Interviewer: The target is a tetratricopeptide (TPR) domain protein from Bacteroidales.

Target sequence: MHSQCRRLRAALVAAVLLLSAAVPARAQTADSEQLGRAIDYFQSGKYHEARLILQRLDGRYRLNPRFRAYLGVCHYYAWAYAEAAACLDSVIPRLSAFAPQERSFYCYAAAESHFQLQQYDRALPLYEQMLTLCQDNEKADAYYREGFIYMYREDWIAALDHFQNALVYYRRYRPEETARVAQIRNMIQGCCEKIKNKHG

Starting nanobody, numbered sequentially: QVQLVESGGGLVRPGGSLRLSCAASGSILVFLYMGWYRQAPGKQRELVARINIDGFTKYADSVKGRFTISRDNAKNAVYLQMNSLKPEDTAVYYCNARSIGVRFEDYWGQGTQVTVSS

Folding the sequences together gives this model.
Amino acid sequence: MHSQCRRLRAALVAAVLLLSAAVPARAQTADSEQLGRAIDYFQSGKYHEARLILQRLDGRYRLNPRFRAYLGVCHYYAWAYAEAAACLDSVIPRLSAFAPQERSFYCYAAAESHFQLQQYDRALPLYEQMLTLCQDNEKADAYYREGFIYMYREDWIAALDHFQNALVYYRRYRPEETARVAQIRNMIQGCCEKIKNKHG
Amino acid sequence: QVQLVESGGGLVRPGGSLRLSCAASGSILVFLYMGWYRQAPGKQRELVARINIDGFTKYADSVKGRFTISRDNAKNAVYLQMNSLKPEDTAVYYCNARSIGVRFEDYWGQGTQVTVSS
């Protein structure tokens, strides 16, 4: 066996499974193989299957931050928003070495989970962090959600600003989402009416 | 726009070797995985091999032990070393990459022909 390959595998096992004295060596080898299966499931969009494996491994080991982020995403796709938010909030501060686009996705999933839990004060800074990290073709989703957050706060000027930004980015990068564009136009009109009536 | 550009296809005799290459032009995207699919005439496109950002691989059973996939994350490039080629490996080979993001997006190359013939 190539010495570099063995050292890489040993380092991966140690880093991923951060060793517990209570876990026997042969169980650690089987769990490393299970991790590989979970990663393949995650990559294939089989989030339920990946979640079952990752959740079990997370209960036995201290997972590498990327794989713990995968677990959080699996929770998100399972509509387990409390678990997703807790998992992703814990891991996001540990991702500074990751590429901006990958980090922005985890911020998005965390923000969405908090949004679904109606935890808007927690969601808002995560959407802002996403906006500093993501590609332009992803910004519309954050502006859209922030528009609603400001609307729920009855901050009609901020809501209008964010819905207008959402509209610009949806029309440029996702024009096929015609229902969302129409909804945003309605939200803009509603914000304008609220602003006018305040002065009026 | 992200474009996947394949190279390395061609005509080779049975038992020969080819090395396919694919790179994402001008992109700073993070790809969750990169890989190769193939499609023979009259058949469905099938996975040949893929490799994720952490180096985990998956191979079709028909190519295990003969093909090796590798990846250069800094170049956003993926390579397929194809050894011991058989006539049934004849197909158009497509580079594929899947980005991680708000909406996971698949990217496809235009394909490169591999023909294994005596």

Designer: All structures and binding effects here come from computation, not measurement.

Interviewer: The first candidate is I28H. The nanobody's Ile28, in CDR1, only grazes the target's Gln101 and Gln135. Is the variant predicted to bind worse?

Designer: No, better. Histidine grazes the same glutamines, while the binder's Val30 gains a contact with target Gln101. A polar residue may suit this edge, though the contacts explain little. His28 joins the baseline.

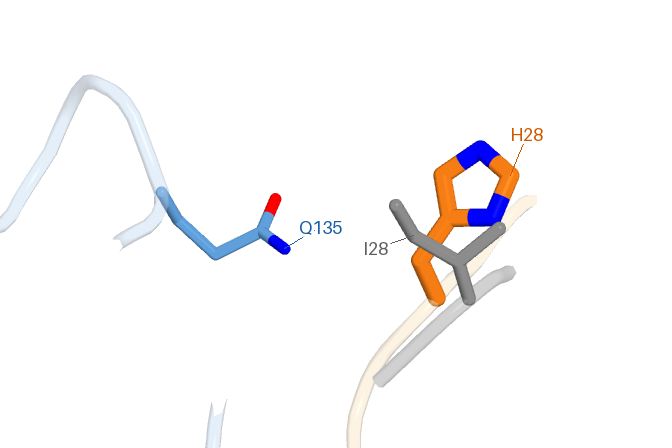
I28H near target Gln135, with the old side chain gray, the new one orange and target residues blue. Dashes in these pictures mark polar contacts in a single prediction; the description keeps to bonds found in a majority of the models.

Interviewer: Give a verdict on N52K+D54G in CDR2. Asn52 hydrogen-bonds to target Gln43, and Asp54 forms a salt bridge with target Arg66 beside Phe67. Tighter, looser or the same?

Designer: Far looser, by prediction, with no reliable bound structure. Removing an acid and adding a base near Arg66 may be unfavorable, but neither edit can be blamed separately. The baseline stays.

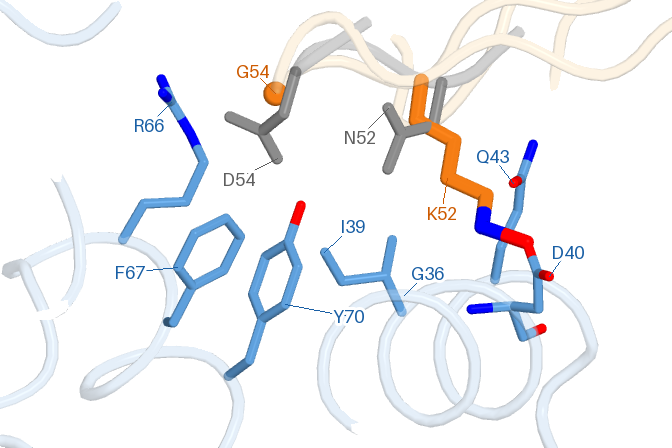
N52K+D54G among target Ile39, Gln43, Arg66, Phe67 and Tyr70.

Interviewer: Arg98, in CDR3, brushes the target's Gln43, Ser44 and Gly45. With R98K, would binding suffer?

Designer: Yes, it is predicted to, so the edit is dropped. Lysine keeps the charge but brushes only Gln43. Its shorter reach may matter in this setting, though such faint contacts are thin evidence.

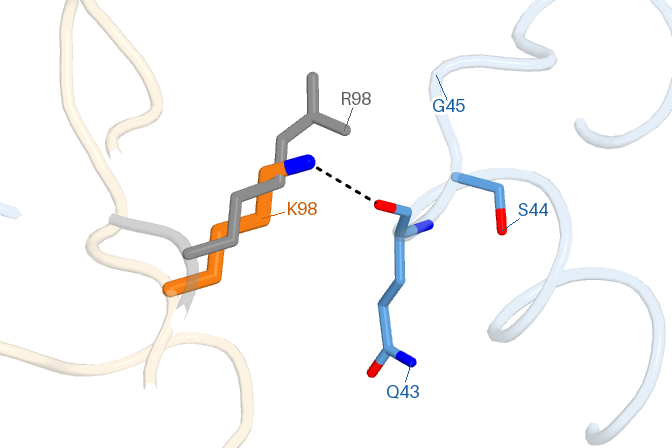
R98K beside target Gln43, Ser44 and Gly45.

Interviewer: And R98H, replacing that same lightly touching arginine: good idea or bad for binding?

Designer: Bad; predicted binding drops steeply, and no dependable complex emerges. Histidine is shorter and mostly uncharged, so this position may need a long, basic side chain. Arg98 stays.

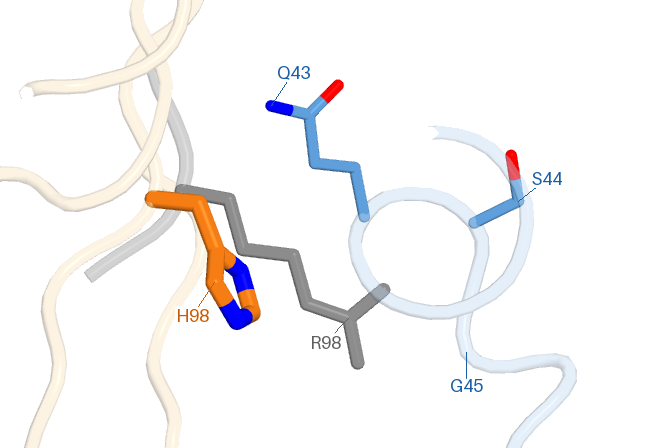
R98H beside target Gln43, Ser44 and Gly45.

Interviewer: Next is N52H+V102I. Asn52 bonds to target Gln43, while Val102, in CDR3, rests against target Tyr108 and Glu138, with a backbone hydrogen bond to the latter. Is this worse than the baseline?

Designer: No, it is predicted to be better, and both edits carry forward. His52 nestles among the target's Ile39, Gln43, Phe67 and Tyr70, hydrogen-bonding to Tyr70. Ile102 keeps valine's contacts and also reaches target Met130 and Asp141. Both plausibly fill space better, but their contributions can't be separated here.

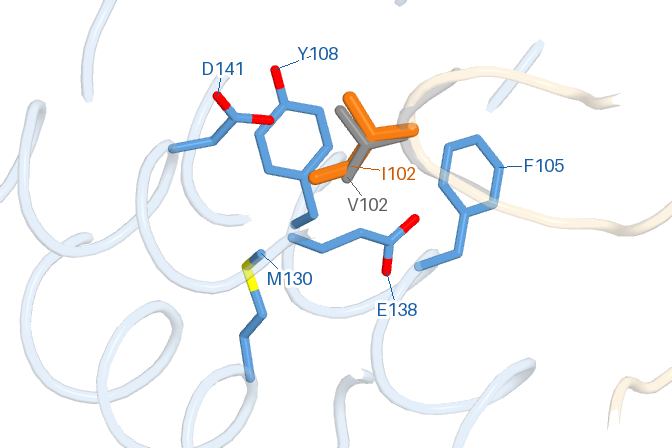
V102I among target Phe105, Tyr108, Met130, Glu138 and Asp141.

Interviewer: Your verdict on F56L? Phe56, in CDR2, lies against the target's Val16, Ile39 and Phe67.

Designer: Looser, as modelled. Leucine retains only Ile39. It is still hydrophobic, but probably too small to span the patch the ring covers. Phe56 remains.

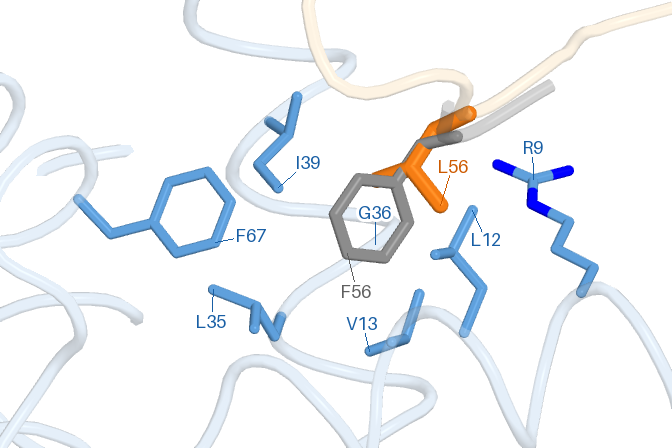
F56L near target Leu12, Leu35, Ile39 and Phe67.

Interviewer: His28 now just skims target Gln101. Would H28S hurt binding?

Designer: No, predicted binding holds about steady. Serine hydrogen-bonds to target Gln135, while the binder's Ile102 loses touch with target Met130. This edge seems to accept either polar residue, and the baseline keeps histidine.

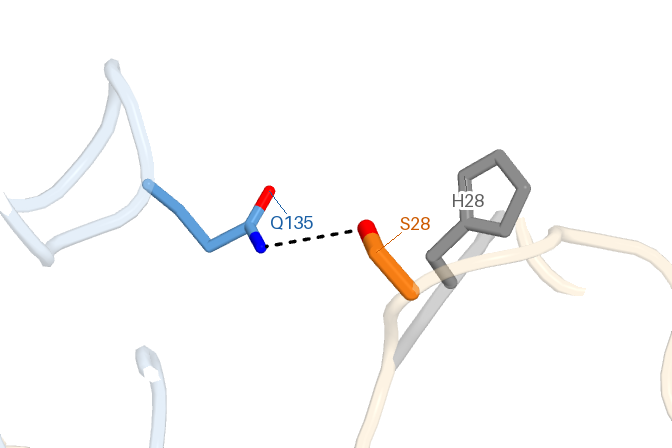
H28S beside target Gln135.

Interviewer: What about H28Q+D54I? His28 skims target Gln101, and Asp54 sits against target Arg66 and Phe67, pairing with the arginine. Good idea or bad?

Designer: Bad; computed binding falls sharply, with no trustworthy placement on the target. I suspect the missing salt bridge, since position 28 tolerates serine, but this pair can't establish that. Neither edit is kept.

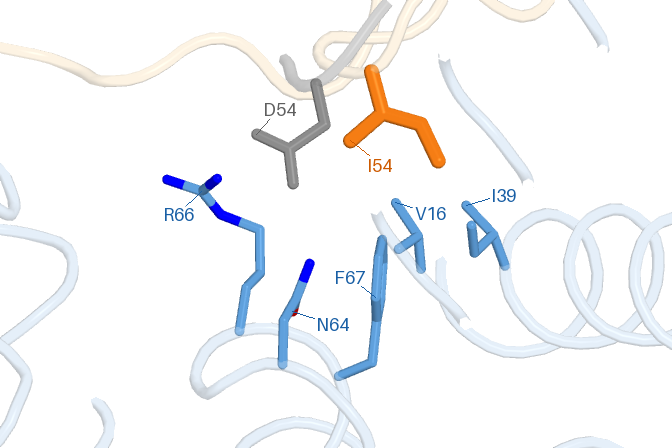
D54I near target Ile39, Asn64, Arg66 and Phe67.

Interviewer: Then D54N+S99G. Asp54 has its bridge to target Arg66, and Ser99, in CDR3, makes slight contact with target Gln101. Is this variant worse?

Designer: Yes, far worse in the prediction, and its binding position is unresolved. Asparagine has aspartate's shape without its charge, which hints that charge matters. Glycine could also make CDR3 floppier, so the cause is uncertain. The baseline stands.

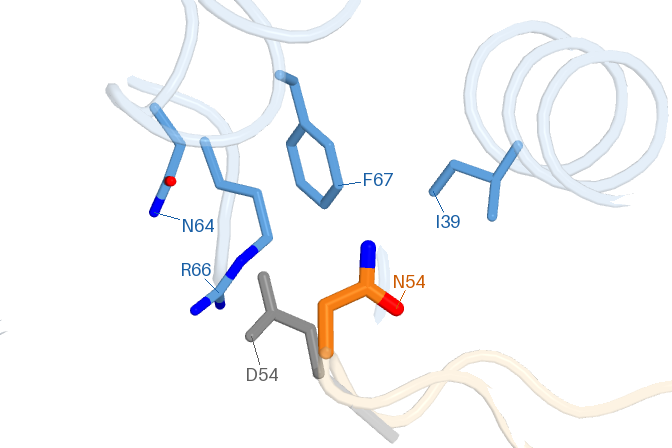
D54N, laid onto the earlier design's pose, near target Asn64, Arg66 and Phe67.

Interviewer: Ile100, in CDR3, contacts the target's Glu102, Phe105 and Tyr106, and its backbone bonds to Gln101. Is I100Q tighter, looser or the same?

Designer: Much looser, by prediction. Glutamine still touches Phe105, but loses Tyr106 and bonds backbone to backbone with Glu102 instead of Gln101. Elsewhere, the binder's Leu32 leaves target Phe42 and Gln43, and His52 also leaves Gln43, despite new contacts from binder Val30, Leu32 and Arg50. A polar amide probably suits this aromatic surface poorly. Ile100 stays.

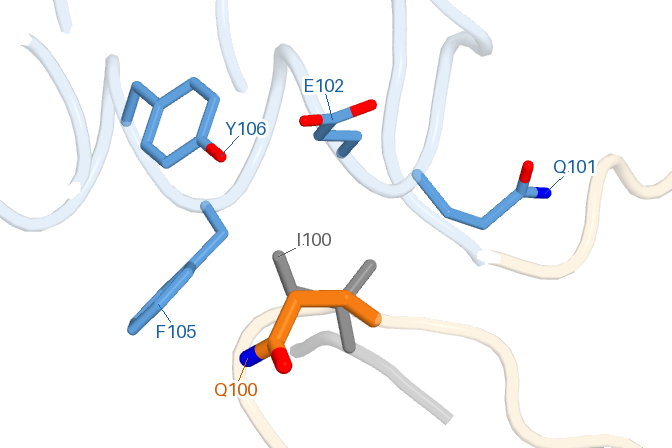
I100Q among target Gln101, Glu102, Phe105 and Tyr106.

Interviewer: Would binding suffer with D54I alone, replacing the aspartate that meets target Arg66 and Phe67?

Designer: Yes, severely, according to the prediction, and no convincing complex forms. This edit is enough by itself. Every candidate lacking Asp54 fares similarly, suggesting that the salt bridge anchors CDR2. The aspartate stays.

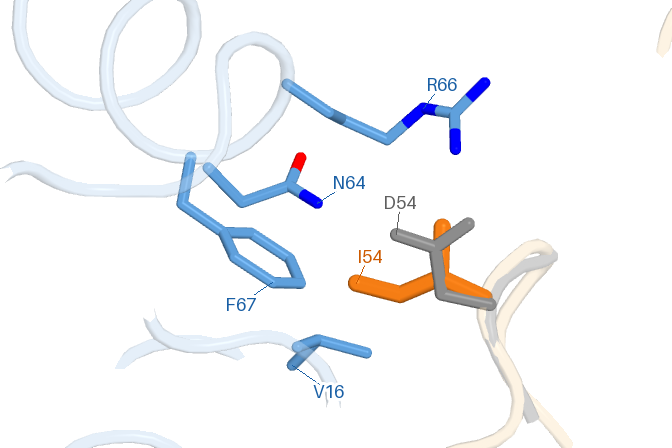
D54I, laid onto the earlier design's pose, near target Val16, Asn64, Arg66 and Phe67.

Interviewer: Now R98K+I100V. In this baseline, Arg98 hydrogen-bonds to the backbone of target Gln43. Ile100 bonds to target Gln101 and touches Glu102, Phe105 and Tyr106. Good idea or bad?

Designer: Good; predicted affinity rises, and both edits enter the baseline. Lys98 leans on Gln43. Val100 keeps the backbone bond and gives up Tyr106 while fitting against Gln101. The binder's Tyr33 gains hydrogen bonds to the backbone of target Ile39 and Gln43, although binder Leu32 loses Phe42 and Gln43, and His52 loses Gln43. The smaller residues may let the nanobody settle differently. R98K alone was unfavorable on an earlier baseline, so context seems to matter, but valine's own effect isn't isolated.

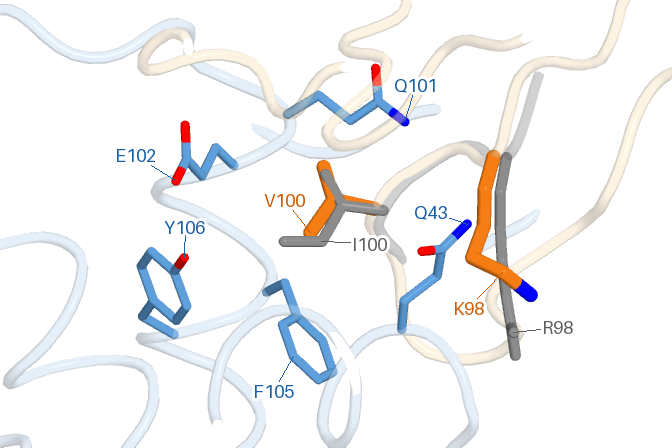
R98K+I100V with target Gln43, Gln101, Glu102, Phe105 and Tyr106.

Interviewer: Ile102 touches the target's Tyr108, Glu138 and Asp141, with its backbone bonded to Glu138. Is the reversion I102V worse?

Designer: Yes, far worse as computed. Valine keeps Tyr108 and Glu138, including the bond, but no longer reaches Asp141, while binder Val30 picks up target Ala99. Isoleucine's extra carbon probably completes the fit, though the penalty is large for so small a change. Ile102 is retained.

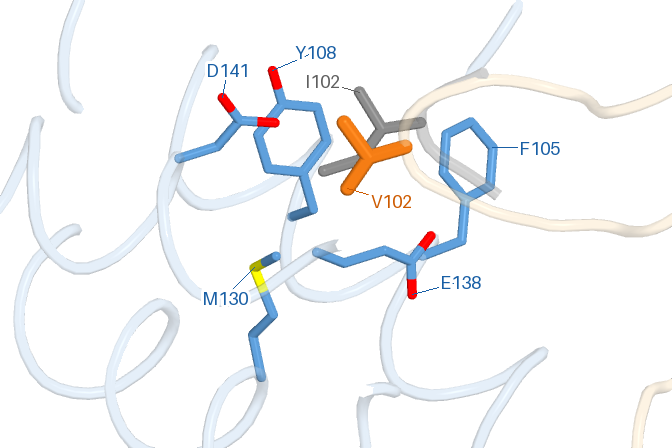
I102V among target Phe105, Tyr108, Met130, Glu138 and Asp141.

Interviewer: Phe56 now covers the target's Val16, Leu35, Gly36, Ile39 and Phe67. What is the verdict on F56L in this baseline?

Designer: Far looser, in the model. Leucine manages only Leu12 and Ile39. The ring covers more here than before, which may explain the larger penalty. Phe56 stays.

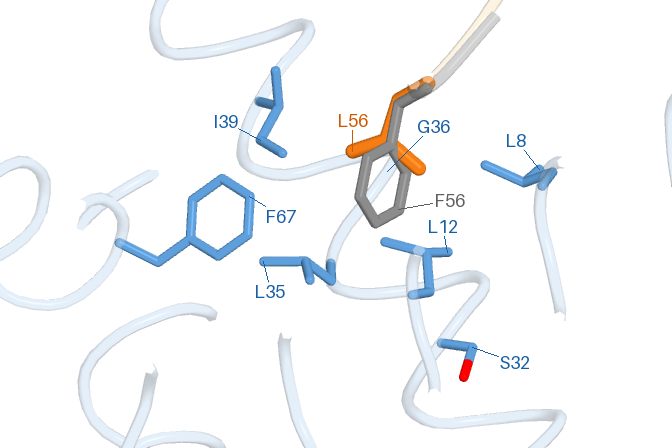
F56L near target Leu12, Leu35, Gly36, Ile39 and Phe67.

Interviewer: Take F56L+V100I. Phe56 covers that same patch, and Val100 meets the target's Gln101, Glu102 and Phe105. Would binding suffer?

Designer: Yes, heavily, by prediction. Leu56 touches only target Leu12 and Leu35. Ile100 regains Tyr106 but, like binder Val30, stops fitting against Gln101; Val30 touches target Ala99 instead. F56L is already very costly alone, so this says little about isoleucine versus valine. Neither edit is kept.

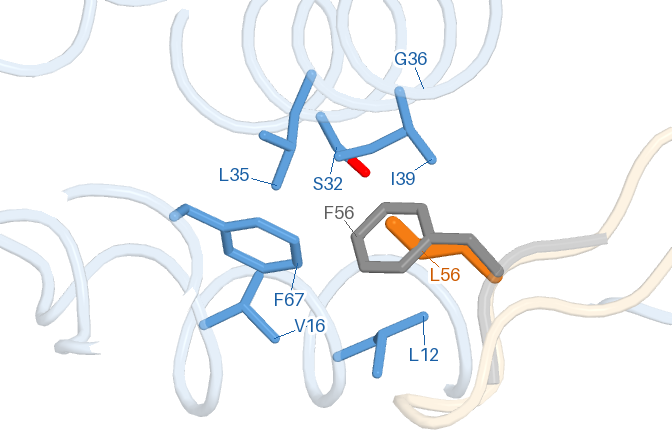
F56L near target Leu12, Val16, Leu35, Ile39 and Phe67.

Interviewer: Which design comes out best overall?

Designer: The one carrying I28H+N52H+R98K+I100V+V102I. It is predicted to bind far better than the start, with a confidently modelled interface.

Final sequence: QVQLVESGGGLVRPGGSLRLSCAASGSHLVFLYMGWYRQAPGKQRELVARIHIDGFTKYADSVKGRFTISRDNAKNAVYLQMNSLKPEDTAVYYCNAKSVGIRFEDYWGQGTQVTVSS

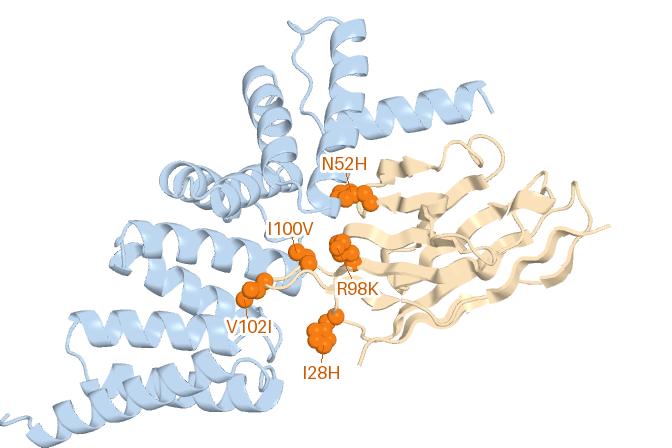
The whole final complex, with the target pale blue, the binder pale orange and side chains differing from the start as orange spheres.

Interviewer: What does this target want from a binder?

Designer: In CDR2, the predictions favor an acid at 54 facing target Arg66, and an aromatic ring at 56 over the hydrophobic patch around Ile39 and Phe67. Histidine fits at 52, bonding to target Tyr70, though its benefit isn't isolated. The binder's Arg50 and Lys58 pair with target Asp40, and its Arg103 with target Asp141, but no edit probes those bridges.

In CDR3, they favor a branched hydrophobic residue at 100 against target Phe105, and isoleucine at 102 against Tyr108, with backbone bonds to Gln101 and Glu138 respectively. Position 98 seems to want a long basic side chain, with lysine favored only in the candidate that also brings Val100. In CDR1, position 28 accepts histidine or serine.

The changes to avoid, on these predictions, are removing the charge at 54, shrinking 56 or 102, and placing histidine at 98 or glutamine at 100.